# Reshaping a minibinder against a MarR-type protein

A histidine stood out at this binding site, a polar ring on a helix beside a patch of hydrophobic side chains. It belonged to the target, an HTH marR-type domain-containing protein from Actinomycetes.

Target sequence: MVTAGPGGGRATPLPQDAEPSTGLGSSLAYLLSRAERSVNRALAAALAAEDVSVEQWRILQALADGRGHSMGDLAEAALMPHPTLTKAVDRLVERAVVYRGHDPADRRKVAVFLAGRGSDLLGRLEAGIAEHHRAILAAYGPERTGRLMRDLELLVRALED

Starting minibinder, 73 residues: MPTFTDPADARRAFRESVRRLAPSGRRFRFRIRLRRPGESEAQEFEFDFDPKRPPVIAFEAFYFAVAAFFASR

Predicted complex (target, then binder):
């Protein structure tokens, strides 16, 4: 026994009414999940007018730059696994808002492109999306929203290296 | 440098510039002036677009910044 007597090692007692330490990581993850749900509720409502999911919206936005994008690029942009993304893209193709073609840099690779009907769809969604953004800023404040966005980006970079 | 008093026009101009320039694969800087109706002064804004990052990041950042400008005084 390293401490043969009681006096070999001493610990300071915690105050009897000390609050238990909670896992910051689980509180942080819960708050992030709630924030996402709250932010996306109004966005989902705006998108529902055109039967578009939040995930489909992210795909359409990624394609709005006028380039063809690989499925890998879209999976990253939409924050979804490839199998789920494939289903979402299939549904958008069925609506003729996107189409598959060849990657200009590598004709063996598939790329996804925004169709003209997809451009029209984004145009019809614009007012509702702008109102969604305005509502967040009205509720939380422009400066607080800007700080939050910067801090979230810093957090993600810190956790991804 | 164009000046916008309507946020929809600013958003459209940004989308058009991205569609024109992003296929080059090079980073570019979008510069605009925004002016609230009834005010005499415009403010300049710069927004960078990086084709190596997901485009949604740039579009959302631009849209929020424009909304914030027109919501403030």
């Amino acid at each position: 026994m390293v401490t043969a007597g009681p006096g070999g090692g001493r610990a300071t007692p915690l105050p009897q009414d000390a609050e238990p330490s909670t896992g910051l990581g689980s509180s942080l993850a819960y708050l992030l999940s709630r924030a996402e749900r709250s932010v996306n509720r109004a966005l989902a409502a705006a998108l529902a007018a055109e039967d578009v999911s939040v995930e489909q919206w992210r795909i359409l936005q990624a394609l709005a730059d006028g380039r063809g994008h690989s499925m890998g690029d879209l999976a990253e942009a939409a924050l979804m696994p490839h199998p789920t993304l494939t289903k979402a893209v299939d549904r958008l193709v069925e609506r003729a808002v996107v189409y598959r073609g060849h990657d200009p840099a590598d004709r063996r690779k598939v790329a996804v492109f925004l169709a003209g009907r997809g451009s029209d769809l984004l145009g019809r969604l614009e007012a509702g999306i702008a109102e969604h953004h305005r509502a967040i800023l009205a509720a939380y404040g422009p400066e607080r929203t800007g700080r939050l966005m910067r801090d979230l980006e810093l957090l993600v970079r810190a956790l991804e290296d | 440098m164009p000046t916008f008093t309507d946020p929809a026009d600013a958003r459209r101009a940004f989308r058009e510039s991205v569609r024109r320039l992003a296929p080059s694969g090079r980073r570019f800087r979008f510069r605009i002036r925004l002016r609230r109706p009834g005010e005499s002064e415009a403010q300049e804004f710069e927004f960078d677009f990086d084709p190596k990052r997901p485009p949604v990041i740039a579009f959302e950042a631009f849209y929020f910044a424009v909304a914030a400008f027109f919501a403030s005084r």

The binder's second helix lay against that histidine, His133, and nearby Leu137 and Met149. Its first helix faced the target's Glu126 and the loop from Asp65 to Arg67.

Every structure, gain, loss and tie described here was computed rather than measured. Each mutant was built on and compared with the current lead, initially the starting design. Substitutions always refer to the binder, and their contact partners to the target.

## 1. R19T/F64S

Arg19, in the first helix, only grazed the target around Asp65, while Phe64, in the second, nestled among His133, Ile136, Leu137, Thr145 and Met149. The mutant ranked far lower and could not be placed reliably on the target. Serine probably left the hydrophobic patch unfilled, although the two substitutions were not tested separately.

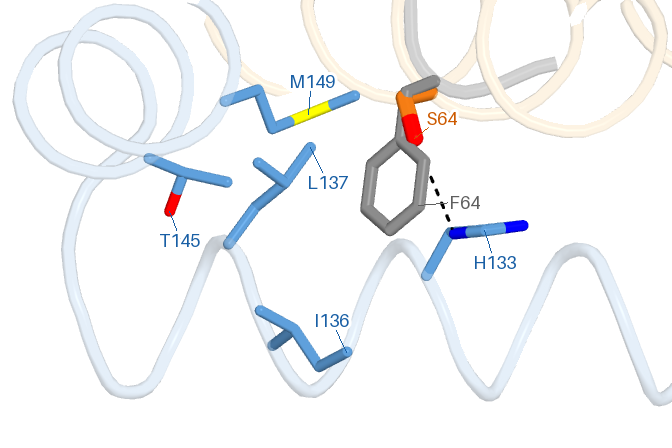
F64S near His133, Leu137 and Met149, with the old side chain gray, the new one orange and target residues blue. Throughout, dashed lines are the polar contacts of just the one model drawn; only those that persist from model to model count as bonds in the text.

## 2. F59N/F64Y/A67Y

Along the second helix, Phe59 rested on Ala64, Phe64 filled the hydrophobic patch, and Ala67 brushed His133 and Leu137. This combination ranked lower. Its position on the target was uncertain, so lost packing at 59 and crowding by the tyrosines remained only possible explanations.

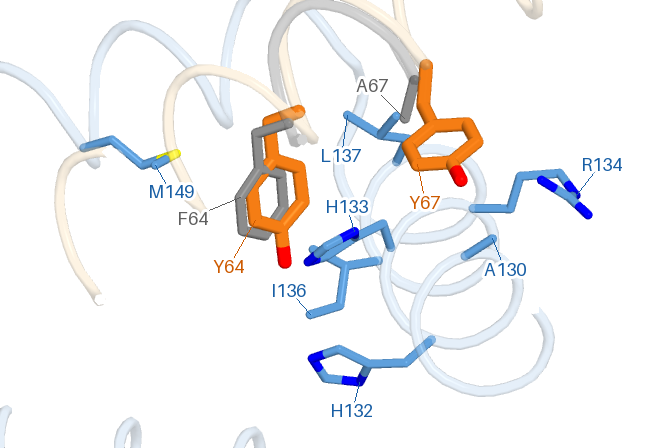
F64Y and A67Y among target residues including His133, Leu137 and Met149.

## 3. R15Y/A22Q/P55K

In the first helix, Arg15 formed a salt bridge with Glu126 and Ala22 skimmed Asp65 and Arg67. Pro55, in the second, sat against Ala62, Asp65 and His69. Replacing all three gave a mutant that ranked far lower, with no dependable binding arrangement. Removing the salt bridge or putting lysine near Arg67 may have contributed.

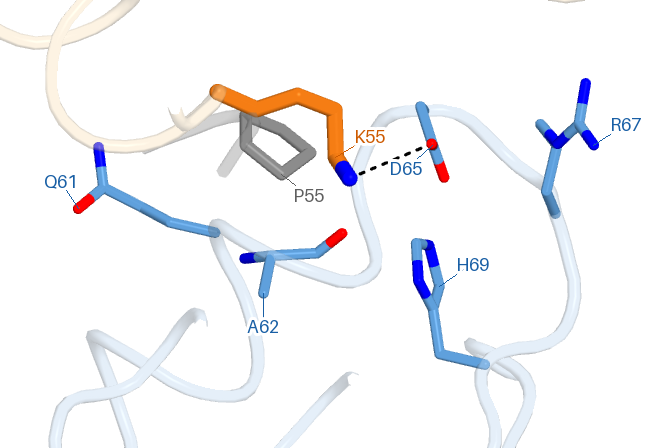
P55K beside target Ala62, Asp65, Arg67 and His69.

## 4. E60M

Glu60, in the second helix, made hydrogen bonds to Gln61 and His133. With methionine there, the design ranked lower. The new side chain reached Trp57, but that nonpolar contact apparently did not repay the lost bonds.

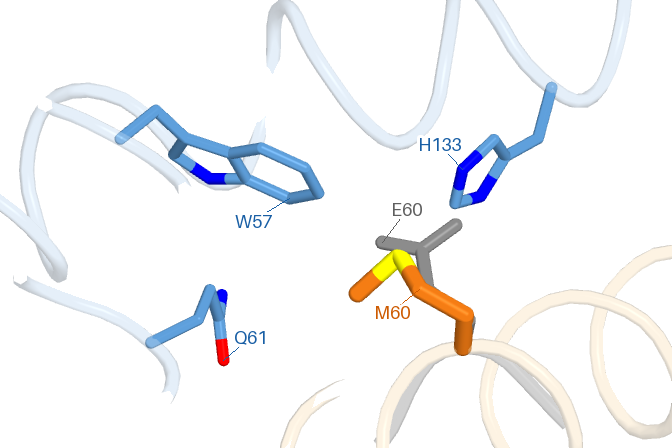
E60M with target Trp57, Gln61 and His133.

## 5. A22D/P51Q

Ala22 lay at the edge of Asp65 and Arg67, and the loop residue Pro51 hydrogen-bonded to Arg67 through its backbone. The pair ranked lower and yielded no trustworthy complex. Aspartate may have been repelled by Asp65, and losing proline may have loosened the binder's loop.

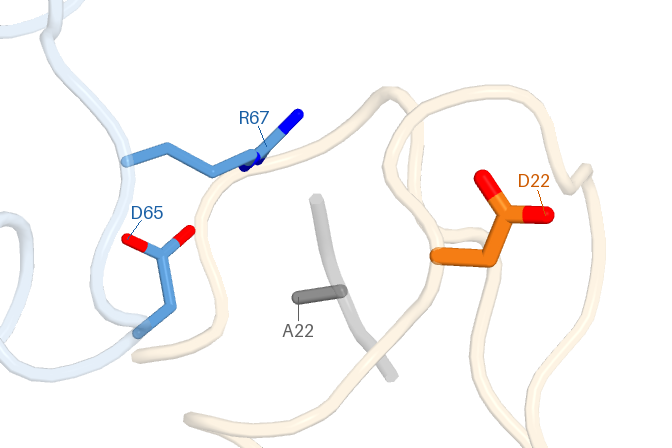
A22D near target Asp65 and Arg67, with the mutant laid onto the earlier design's pose.

## 6. P55S/E60M

Pro55 leaned on Ala62, Asp65 and His69, while Glu60 bonded to Gln61 and His133. This mutant ranked about level with the current lead and was not kept.

Ser55 hydrogen-bonded to the backbone of Gln61 and Ala62, and Met60 touched Trp57 and Gln61. Elsewhere, binder Tyr63 gained a hydrogen bond to Glu126, while Arg53 lost its salt bridge to Glu153. Since E60M alone had ranked lower, serine seemed to compensate, perhaps through its new bonds.

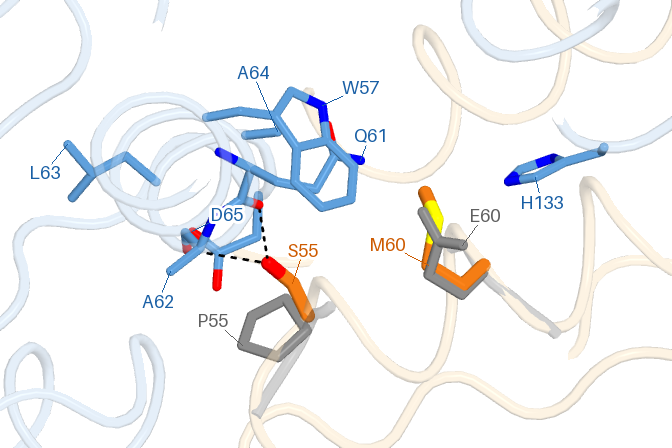
P55S and E60M with target Trp57, Gln61, Ala62, Asp65 and His133.

## 7. D48E/A71L

Neither Asp48, on the second strand, nor Ala71, on the second helix, had a steady contact with the target. The mutant ranked higher and became the current lead, carrying both substitutions forward.

Leu71 reached Leu137 and Ala138, whereas Glu48 still had no partner. The longer leucine plausibly helped by extending the hydrophobic interface, though no mutant isolated its effect.

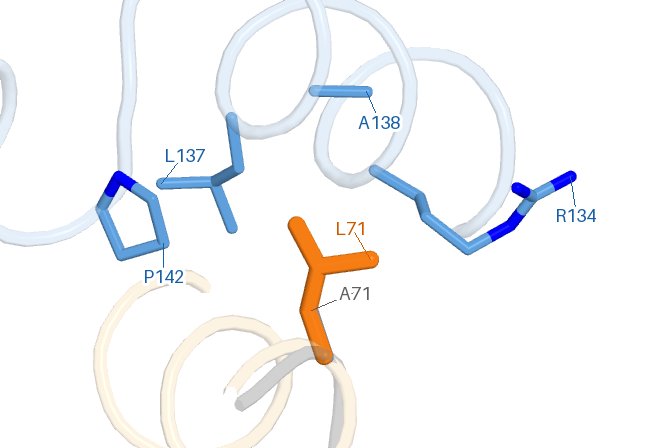
A71L beside target Arg134, Leu137, Ala138 and Pro142.

## 8. P55L/A67D

Pro55 fitted against Ala62, Asp65 and His69, and Ala67 lightly touched Leu137. Together the substitutions ranked lower.

Leu55 kept only Asp65, and neighbouring Pro54 lost Ala77. Asp67 gained a hydrogen bond to His133, but a poorer fit at 55, or a charge beside the hydrophobic patch, may have outweighed it.

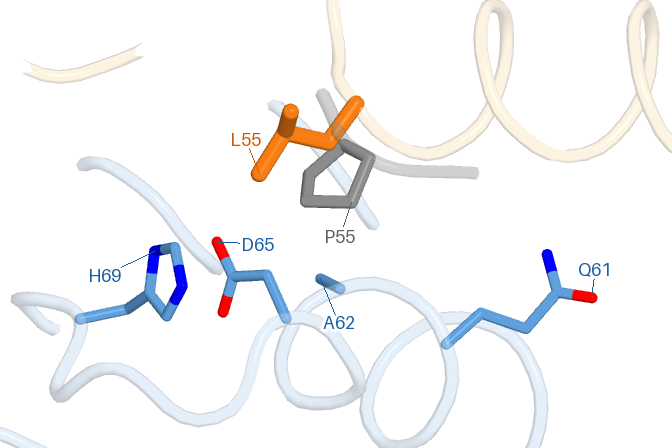
P55L with target Gln61, Ala62, Asp65 and His69.

## 9. E60M

In the current lead, Glu60 hydrogen-bonded to His133. Methionine ranked lower in this background too. It again settled on Trp57, and binder Ala68 lost contact with Leu137. Giving up the histidine bond with no polar replacement was the likely cost.

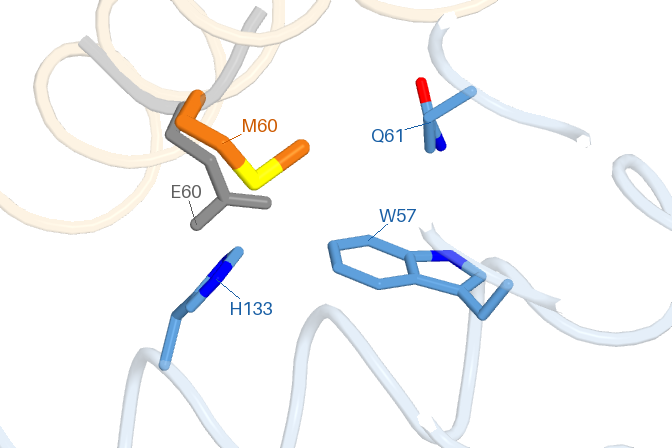
E60M beside target Trp57, Gln61 and His133.

## 10. V18L/A22G/V56D

Val18, in the first helix, rested on Asp65, and Ala22 now sat against Asp65 and Arg67. Val56, in the second, met Gln61. The triple mutant ranked lower.

Leu18 added Ala64, but Gly22 and Asp56 made only glancing contacts, and the Arg53 salt bridge disappeared. Looser packing and glycine's tendency to destabilize helices were both plausible causes.

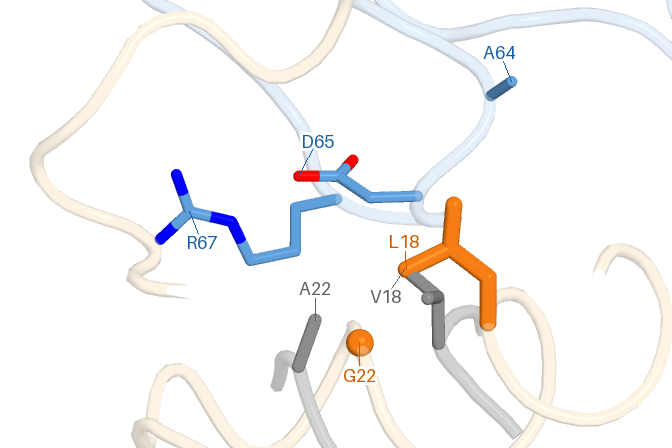
V18L and A22G with target Ala64, Asp65 and Arg67.

## 11. A22D

Ala22, lying against Asp65 and Arg67, was this time changed alone. The result ranked far lower.

Asp22 scarcely reached Arg67, and binder Arg53 lost its bridge to Glu153. A small neutral side chain apparently suited this loop better than a carboxylate, which Asp65 would tend to repel.

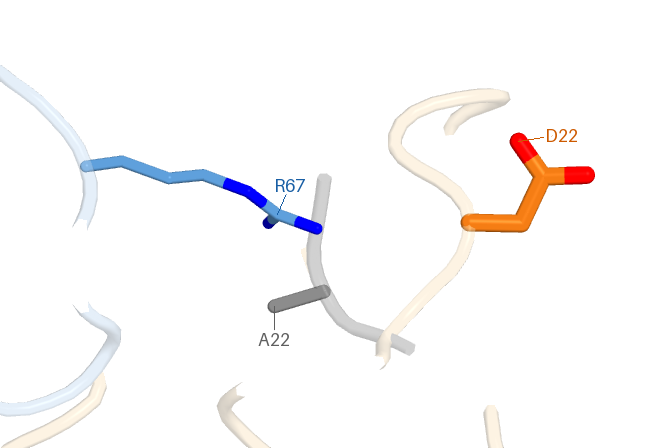
A22D near target Arg67, with the old binder laid onto the new pose.

## 12. A8R

Ala8, early in the first helix, just brushed Glu126. The ranking was essentially unchanged, and the current lead stayed. Arg8 found no lasting partner, a reminder that placing opposite charges nearby does not guarantee a salt bridge.

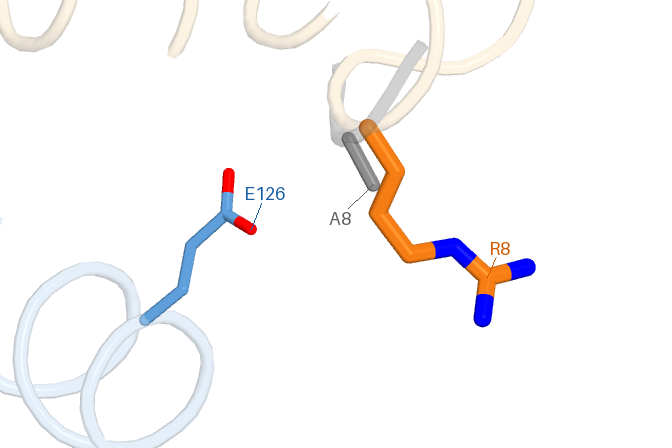
A8R with target Glu126.

## 13. R15Y/R53A/F59Y

Arg15 paired with Glu126, the loop residue Arg53 paired with Glu153 while close to like-charged Arg157, and Phe59 covered Ala64. This set ranked lower.

Tyr59 touched both Gln61 and Ala64, but Tyr15 made only faint contacts and Ala53 no steady ones. The lost salt bridges may have mattered, as may packing lost at binder Pro54, Pro55 and Ala68.

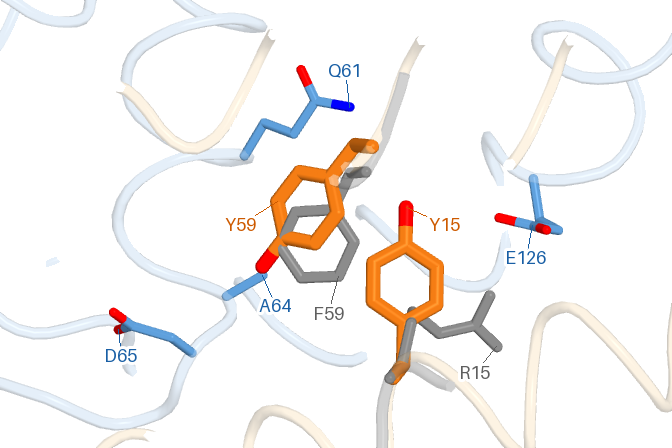
F59Y and R15Y with target Gln61, Ala64, Asp65 and Glu126.

## 14. V56E/E60M/Y63S

On successive turns of the second helix, Val56 touched Gln61, Glu60 bonded to His133, and Tyr63 lay against that same histidine. The mutant ranked far higher, and all three substitutions entered the current lead.

Ser63 now hydrogen-bonded to His133, Met60 met Met149 instead of Trp57, and Glu56 skimmed Gln61, Ala62 and Ala77. The first helix also gained contacts with Ala127, Ile129 and Ala130. Serine may have taken over glutamate's polar role while its small size let the binder settle differently. No single substitution could be credited, but one that had ranked lower alone was clearly acceptable in this company.

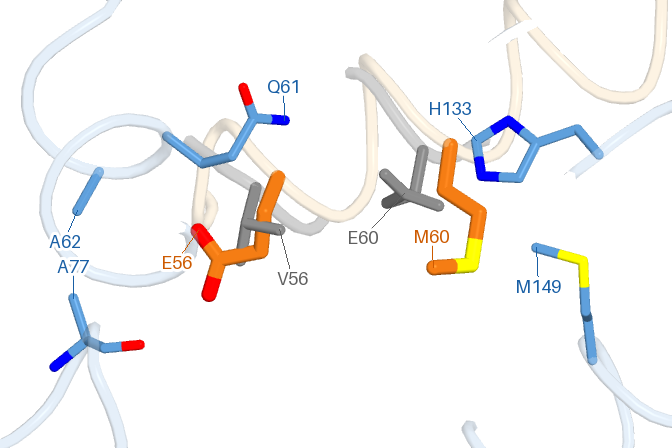
E60M and V56E with target Gln61, Ala62, Ala77, His133 and Met149.

## 15. R19T/E56Y/F64V

Arg19 and Glu56 made only marginal contacts, around Asp65 and Gln61 respectively, whereas Phe64 still spanned the hydrophobic patch. These substitutions ranked far lower.

Thr19 gained a hydrogen bond to the Ala64 backbone and Tyr56 grazed Ala77, but Val64 retained only Leu137 and Met149. Losing the aromatic ring was the likeliest cause, although both mutants that shrank Phe64 also carried R19T.

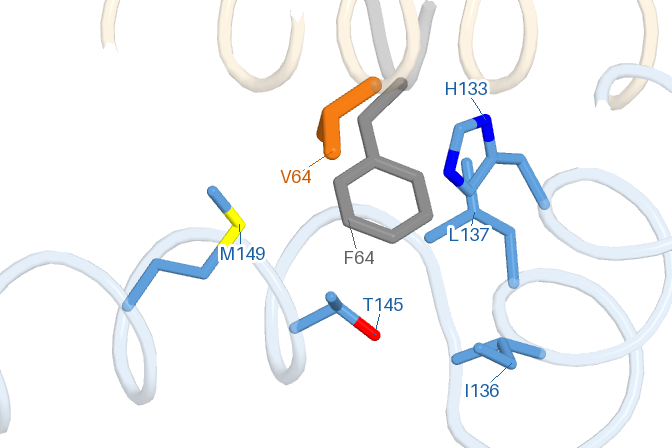
F64V among target His133, Ile136, Leu137, Thr145 and Met149.

## 16. R11S

Arg11, in the first helix, formed a salt bridge with Glu126 and lay along Ile129 and Ala130. The serine mutant ranked higher and became the current lead.

Ser11 simply touched Glu126. Binder Arg12 gained contact with Gly123, Glu56 with Gln61 and Ala67 with His133, while some other contacts lapsed. A shorter side chain may have allowed a better overall fit, but the contacts did not clearly explain the gain.

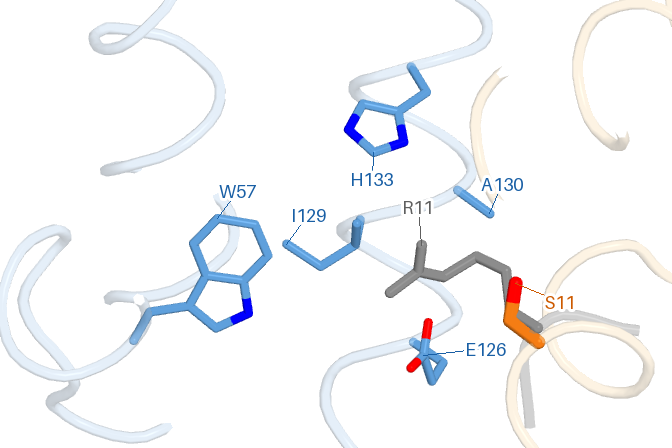
R11S with target Glu126, Ile129 and Ala130.

## What the predictions favored

The best design carried R11S/D48E/V56E/E60M/Y63S/A71L. It ranked far higher than the start, and its interface was predicted with confidence.

Final sequence: MPTFTDPADASRAFRESVRRLAPSGRRFRFRIRLRRPGESEAQEFEFEFDPKRPPEIAFMAFSFAVAAFFLSR

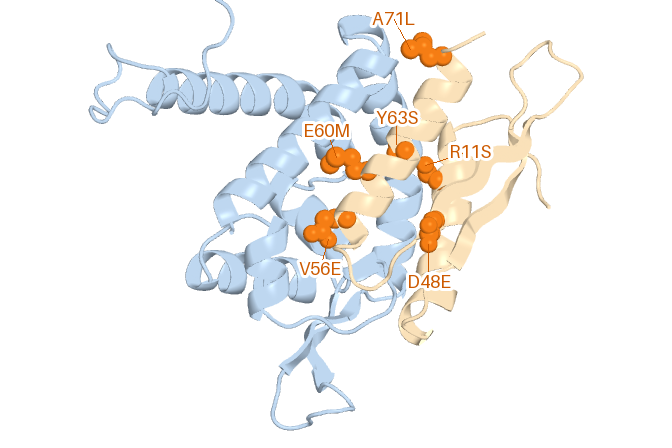
The whole final complex, with the target pale blue, the binder pale orange and side chains that differ from the start as orange spheres.

On the binder's second helix, the predictions favored large nonpolar side chains facing the patch around target Leu137: phenylalanine at 64 and probably leucine at 71. They also favored a hydrogen-bond partner for His133, supplied first by Glu60 and later by the compact Ser63. Methionine at 60 appeared in a higher-ranking design only alongside Glu56 and Ser63.

Near target Glu126, the preferred arrangement was a small serine at 11 with the Arg15 salt bridge retained. Along the target stretch from Gln61 to Arg67, it kept nonpolar packing from Val18, Ala22, Pro55 and Phe59, plus the backbone bond from Pro51.

The predictions argued most directly against aspartate at 22 and against removing the Glu60 hydrogen bond without compensation. With less certainty, because the substitutions came in groups, they also disfavored tyrosine at 15, long side chains at 55 and each tested replacement of Phe64.